# A nanobody against the toxin CcdB: substitutions at the interface

The binder covers a patch of CcdB where hydrophobic side chains from a helix and neighboring strands lie beside a loop rich in proline and lysine. CcdB, from Enterobacterales, is a toxin that poisons DNA gyrase.

Target sequence: MEQYAVYENKGGGKAAYPFLLNIQHPLVEGISPTVMVPLVPLVKLTAFPPKKLCPLLRVEHQFCVAMTHMLGGVHSCEVGERVSRLDGEIYDVKNAFDFLLNGI

Starting nanobody: ELQLVESGGGLVQAGGSLTVSCAASGFTISSYFMGWSRQAPGKERELVAYIYKDVPLPFEDTVKGRFTISRDNAKNTLYLQMNSLKPEDTAMYYCARLSDDDTYRWYWGQGTQVTVSG

Modelled complex:
């Protein structure tokens, strides 16, 4: 899987979290499960998480909110096809992890 | 002060078309996530379409391919073009703006009624 690429969720919770963002660095590739961030489509968001912690990502033809604090290990059998990859949003994701881990 | 004023609602036959509009004041719509929500009798309010930086973004599945969101930045006005209307599209339609604060809160207008007979 490619770091900062978005994949379909084939596993549990796919109704609420249809997409998964891979955040695992290539140097730790081959470690299973893979650390991923679940994405919620903006149109289905029912909570009001902080924008700094939960950045907005463009996923094909929609925007999704990355639920950074809900990251977790995902087995490869639960990961579907790649649907997009981040570009400018990579900074927002890195900032969200800095905020989550270091409060900055 | 932020104001969102919807207009253009009315009674339309099933299969017909209608455009609703939202005049915005107190802010520049091109700088914000703008959208349309609707609330049918006895149902929860649902966001059906949104637009950000001139990119119209996906609609709720039941309206996909029938509704088109657009805006006129010179008039500071948001539009929802609704085609192939069905009785289940009957609802109060609200203009919406995503907040610019630290959260994902939406601000709503007073709404315009769309009634599809048929």
């Amino acid at each position: 899987m490619e770091q900062y690429a978005v994949y379909e969720n084939k596993g549990g919770g796919k109704a609420a979290y249809p997409f998964l963002l891979n955040i695992q660095h290539p140097l730790v590739e081959g470690i299973s499960p893979t650390v991923m961030v679940p994405l919620v489509p903006l149109v289905k968001l029912t909570a009001f998480p902080p924008k700094k912690l939960c950045p907005l990502l463009r996923v094909e033809h929609q925007f999704c909110v990355a639920m950074t604090h809900m990251l977790g290990g995902v087995h490869s059998c639960e990961v579907g096809e790649r649907v997009s990859r981040l570009d400018g949003e990579i900074y927002d994701v890195k900032n969200a992890f800095d905020f989550l881990l270091n409060g900055i | 002060e932020l104001q969102l004023v919807e207009s253009g609602g009315g009674l339309v036959q099933a299969g017909g078309s209608l455009t609703v509009s939202c005049a915005a004041s107190g802010f520049t719509i091109s700088s914000y996530f703008m959208g349309w929500s609707r609330q049918a009798p006895g149902k929860e309010r649902e966001l059906v379409a949104y637009i950000y930086k001139d990119v119209p973004l996906p609609f709720e599945d039941t309206v996909k391919g029938r509704f088109t969101i657009s805006r006129d930045n010179a008039k500071n006005t948001l539009y929802l073009q609704m085609n192939s209307l069905k009785p289940e599209d009957t609802a109060m339609y609200y203009c919406a703006r995503l907040s610019d604060d630290d959260t994902y809160r939406w601000y709503w207008g007073q709404g315009t009624q769309v009634t599809v007979s048929g």

Numbering is sequential along each chain and follows no antibody scheme. All structures and outcomes here are computed predictions, and no binding has been measured.

At the start, binder F33 in CDR1 and Y50, Y52 and L57 in CDR2 surround target F63. In CDR3, the binder's backbone hydrogen-bonds to target K51, while Y104 lies against target L45, P49, K51 and V65. Each mutant is compared with its parent, the best design so far, and its substitutions are carried forward only if it becomes the new parent.

## Y104F

Y104F is predicted to be deleterious. The binder's tyrosine hydrogen-bonds to the backbone of target C54, and phenylalanine keeps the ring but lacks the hydroxyl. The mutant cannot be placed reliably on the target, so blaming the missing bond is an inference.

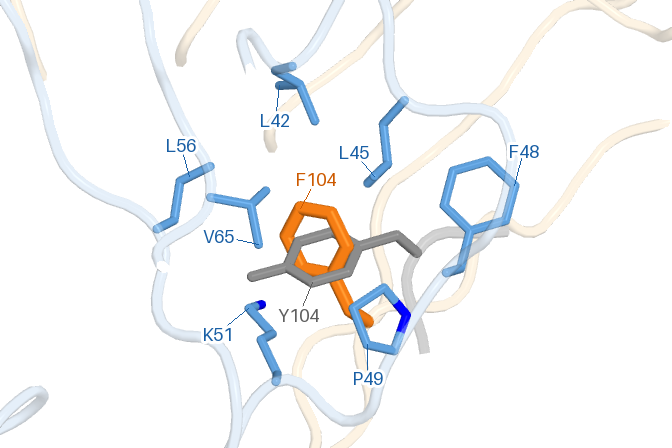
Y104F, with the old side chain in gray, the new in orange, and target residues including L45, P49 and K51 in blue. Here and below, any dashes link polar atoms that lie close in one sampled model; the discussion ignores those that don't recur across predictions.

## S99L and Y104I

S99L with Y104I is inferior by the score. In the parent, binder S99 bonds to target K51 through its backbone, which leucine could also do, whereas isoleucine has neither the ring nor the hydroxyl of Y104. No dependable complex emerges, and the effects cannot be separated.

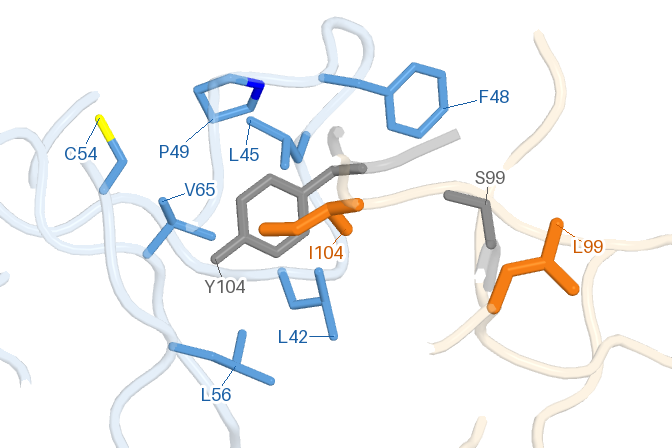
Y104I and S99L near target L45, P49, C54 and V65.

## F33I and L57Y

The mutant carrying F33I and L57Y comes out ahead in the prediction and becomes the parent. Binder I33 keeps target F63 but gives up L42 and L56. Binder Y57 extends beyond F63 to target H61 and Q62. The wider reach may help, though neither substitution is tested alone.

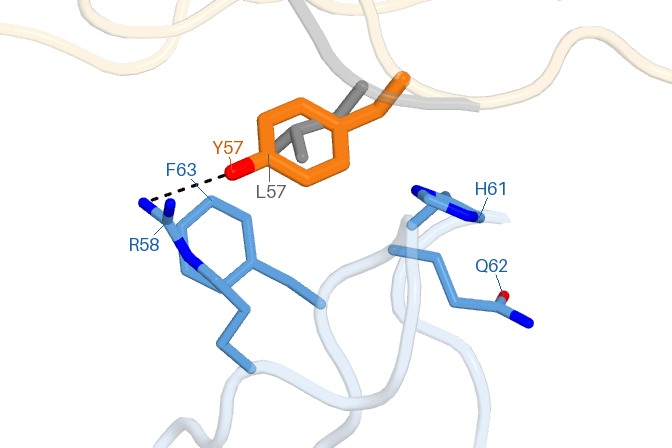
L57Y beside target R58, H61, Q62 and F63.

## Y104F in the I33, Y57 parent

Here Y104F brings a large predicted loss. The parent's tyrosine now hydrogen-bonds to the backbone of target L56 as well as C54. Without the hydroxyl, the binder's placement is again uncertain, suggesting that this polar group helps anchor CDR3.

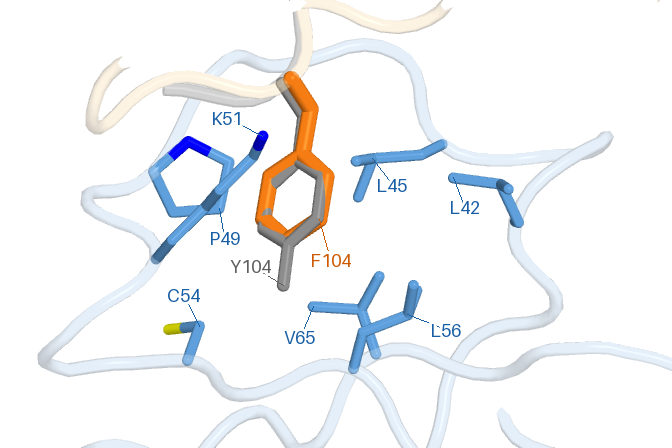
Y104F among target L45, P49, C54 and L56.

## P58V, D101G and W106Y

With P58V, D101G and W106Y, the nanobody is expected to be a much weaker binder. The parent's P58 rests on target H61 and Q62, its D101 backbone bonds to K51, and its W106 covers L42. Loop flexibility and packing may both change, but the modelled complex is too uncertain to identify a cause.

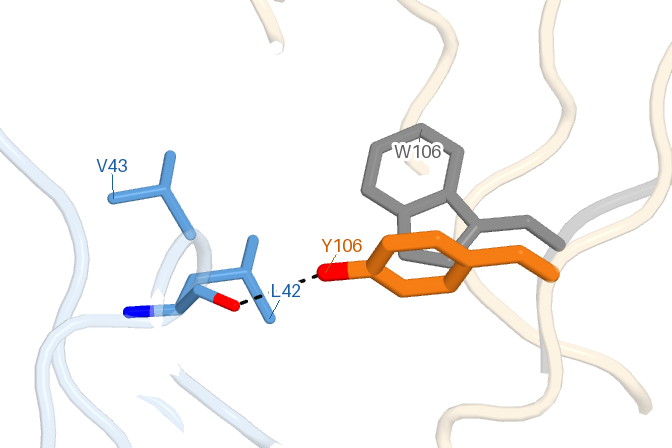
W106Y next to target L42 and V43.

## I33A, Y57K and T103S

Combining I33A, Y57K and T103S puts the mutant far behind in the prediction. In the parent, binder I33 and Y57 both touch target F63, and T103 touches F48. Each substitution removes nonpolar bulk, a plausible cost, although there is no trustworthy structure to confirm it.

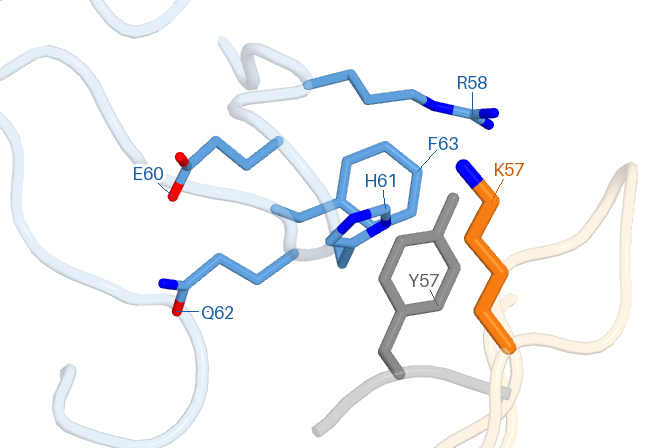
Y57K laid onto the parent's pose, near target H61, Q62 and F63.

## R105E

R105E is predicted to be neutral, and the parent stays. Arginine and glutamate both lie against target F48. Since the charge reverses with little effect, the contact probably relies on the aliphatic stem they share.

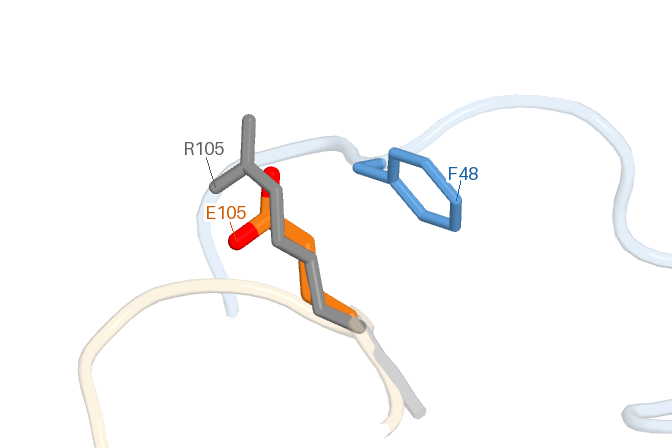
R105E beside target F48.

## P56S

P56S gives a large predicted gain and is carried forward. The proline has no lasting target contact, and serine only grazes target H61. The changes are in its neighbors: binder V55 gains target R58 and F63, Y57 moves from H61 and F63 to V43, and P58 leaves Q62. Proline restricts the backbone, so removing it probably lets CDR2 settle into a better fit.

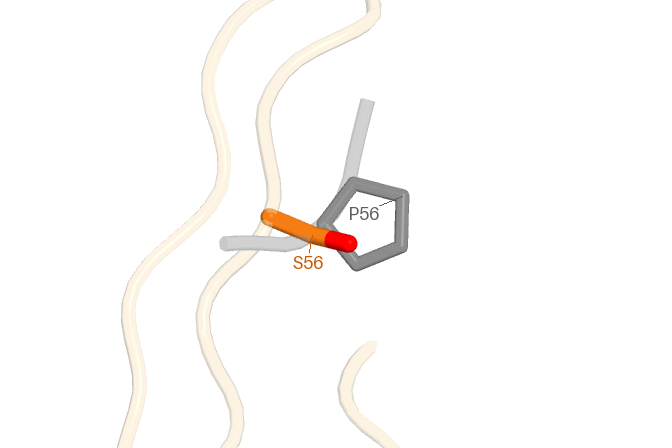
P56S, with no target residue close enough to be drawn.

## F59Y and D101G

F59Y with D101G is level with the parent by the score and is not kept. Neither ring at binder position 59 holds a target contact, and G101 preserves the backbone bond to target K51, which needs no side chain. Elsewhere, binder T103 gains target P49 while Y57 loses V43.

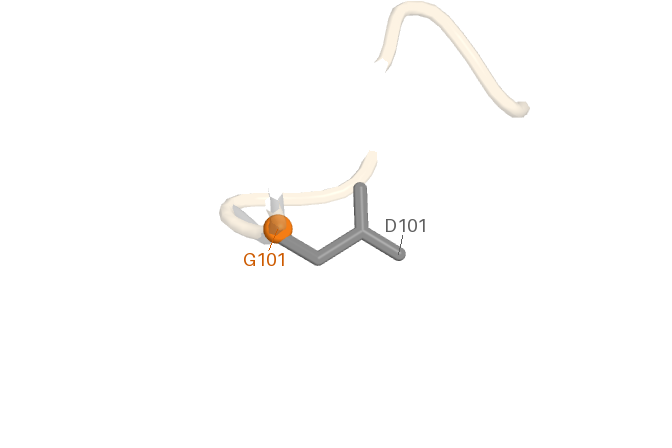
D101G, with no target residue near enough to appear.

## S56P, F59Y and L98Q

Together, S56P, F59Y and L98Q are predicted to be strongly deleterious. Binder Y59 reaches target V43 and Q98 brushes L42 and K51, but I33 and V55 lose target F63 as Y57 returns to it. The restored proline is a likely contributor, given the effect of P56S alone, though the other substitutions may share the cost.

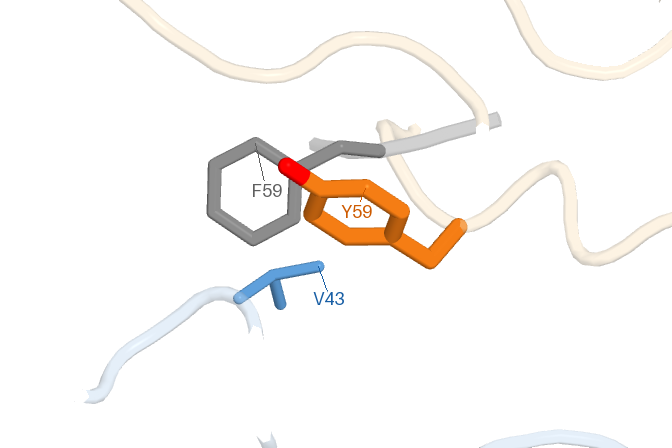
F59Y beside target V43.

## I33F and Y104F

The I33F, Y104F mutant is far inferior by the score. Binder F33 touches target L42 and F63, as I33 does in this parent. F104 retains the tyrosine's packing but loses its bonds to the backbone of target C54 and L56, and binder T103 and R105 release F48. Together with the single Y104F mutants, this suggests that a ring alone is insufficient.

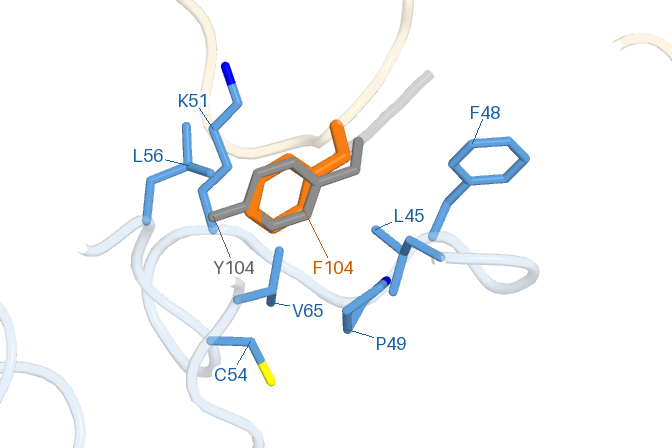
Y104F among target F48, P49, C54 and L56.

## F59I

A large predicted loss follows from F59I. Neither residue steadily touches the target, so direct contacts do not explain it. However, binder V55 loses target R58 and F63, and Y57 swings from V43 back to H61 and F63. An aromatic ring at 59 may support the shape of CDR2 from within the nanobody.

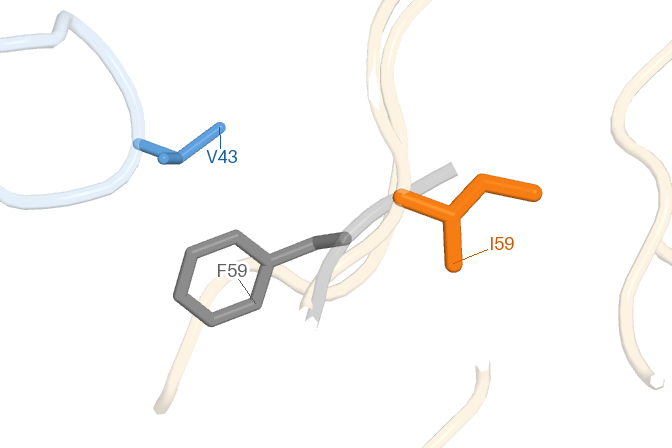
F59I near target V43.

## V55E

V55E comes out behind in the prediction. The binder's valine fits against target R58, Q62 and F63, and glutamate exchanges this packing for a salt bridge with R58. An exposed ion pair competes with water and may not repay the lost nonpolar contact.

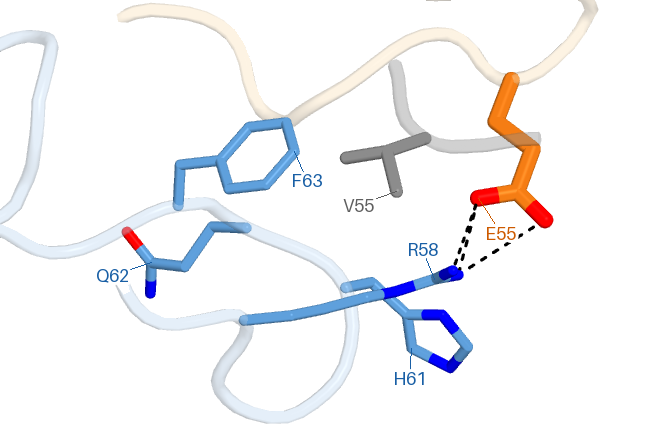
V55E facing target R58, Q62 and F63.

## Y57K and D101G

Y57K with D101G produces no appreciable predicted change, so the parent remains. Binder Y57 lies on target V43 and Q62, whereas lysine only skims H61 and Q62. G101 again keeps the bond to target K51. In this parent, the ring at 57 appears dispensable.

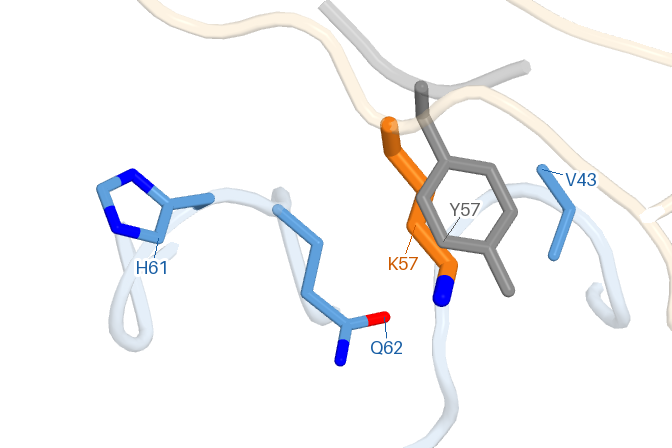
Y57K near target V43, H61 and Q62.

## V55D, F59Y and D101E

The mutant with V55D, F59Y and D101E is expected to be a weaker binder. Binder D55 trades valine's packing for a salt bridge to target R58, and E101 keeps the backbone bond to K51. Y59 adds contacts with target V43 and Q62 and a hydrogen bond to the F63 backbone. The resemblance to V55E points to position 55, without isolating it.

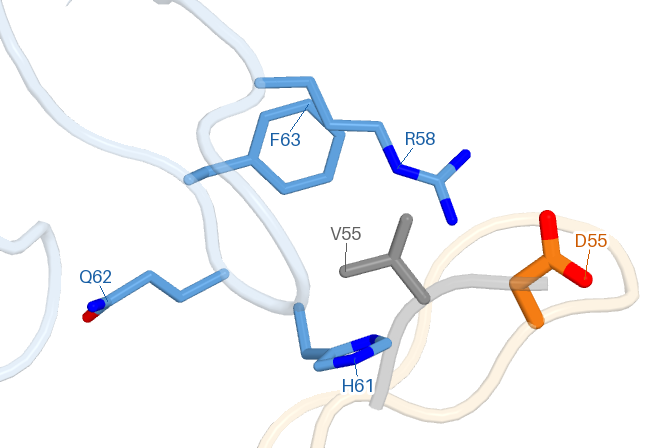
V55D facing target R58, H61, Q62 and F63.

## I33F, Y57T and F59Y

I33F, Y57T and F59Y amount to a predicted loss. Binder F33 adds target L56 to its contacts, T57 lacks the tyrosine's hold on V43 and Q62, and Y59 stays clear of the target. These mixed changes do not reveal which substitution is responsible.

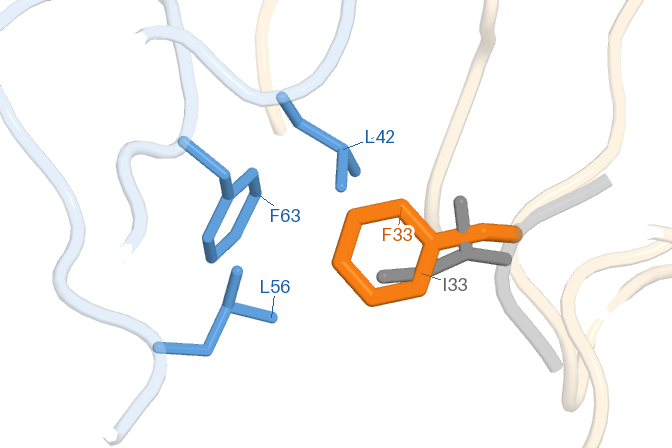
I33F against target L42, L56 and F63.

## S99G and D100M

S99G with D100M falls far behind in the prediction. Local contacts offer no explanation: G99 keeps the backbone bond to target K51, and M100 is as marginal there as aspartate. Over in CDR2, binder V55 loses target R58 and F63, so the effect may travel through loop shape or the binder's orientation.

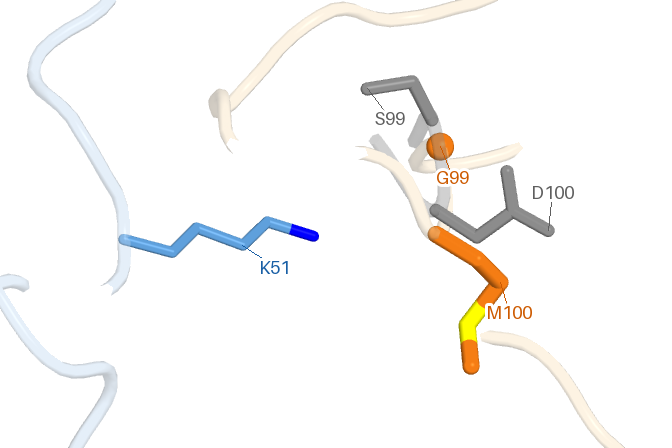
S99G and D100M beside target K51.

## K53G, Y57T and D101G

The combination of K53G, Y57T and D101G is superior by the score and becomes the parent. Binder position 53 has no persistent target contact before or after, T57 keeps target V43 but not Q62, and G101 still bonds to K51. Binder S56 gains a backbone-to-backbone hydrogen bond with target H61, P58 gains Q62 and T103 gains P49, while W106 leaves L42. CDR2 may sit closer, but no single substitution can take the credit.

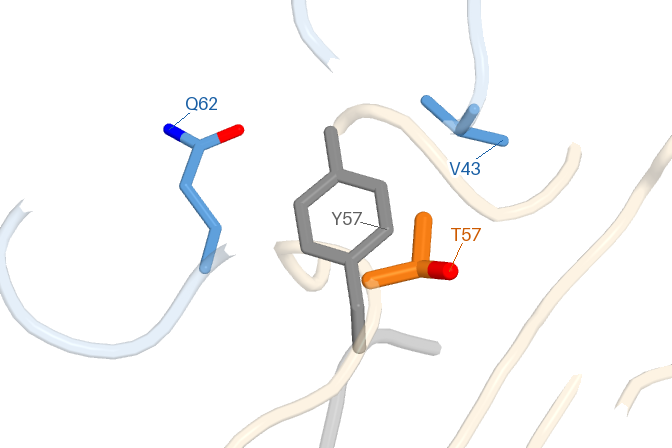
Y57T near target V43 and Q62.

## I33L, V55E and T103I

I33L, V55E and T103I are jointly predicted to be highly deleterious. Binder L33 keeps target L42 and F63, while I103 only grazes F48 and P49, where threonine sits firmly. E55 pairs with target R58 but gives up H61, Q62 and F63. The salt bridge from binder D54 to R58 disappears, perhaps through competition, as do the S56 bond to H61 and the T57 contact with V43.

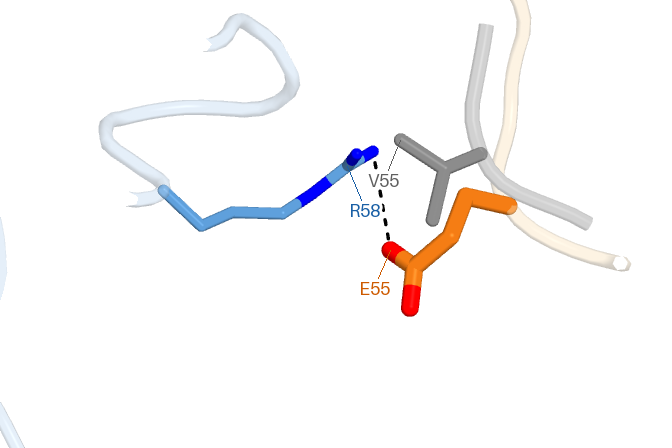
V55E beside target R58, with the old binder laid onto the new pose.

## The final design and what this target favors

The best design carries F33I, K53G, P56S, L57T and D101G relative to the start, and is far superior to it by the score.

Final sequence: ELQLVESGGGLVQAGGSLTVSCAASGFTISSYIMGWSRQAPGKERELVAYIYGDVSTPFEDTVKGRFTISRDNAKNTLYLQMNSLKPEDTAMYYCARLSDGDTYRWYWGQGTQVTVSG

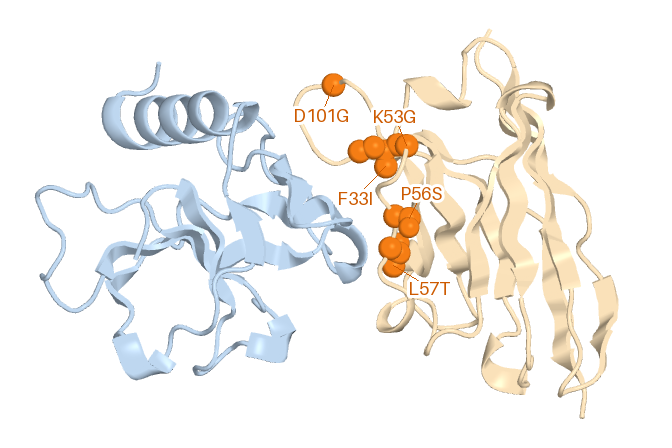
The final complex, with the target in pale blue, the binder in pale orange and side chains that differ from the start as orange spheres.

In CDR3, the predictions favor tyrosine at binder position 104, with its ring against target L45, P49, K51, L56 and V65 and its hydroxyl bonded to the backbone of C54 and L56. Target K51 is held by the backbone of binder residues 99, 101 and 102, and glycine suffices at 101. Binder T103 and residue 105 cover target F48, with either arginine or glutamate tolerated at 105.

Around target F63, they favor nonpolar and aromatic side chains: binder I33, Y50, Y52 and V55. Binder D54 supplies the charge for target R58, leaving valine to pack. Serine at 56 and an aromatic ring at 59 appear to support this CDR2 arrangement, in which a small threonine can serve at 57.

The predictions argue against removing the hydroxyl at 104, or placing proline at 56, an acid at 55 or isoleucine at 59. They also disfavor S99G combined with D100M. Several of these positions scarcely meet the target, so a substitution should be judged by its effect on the whole loop as well as by its own contacts.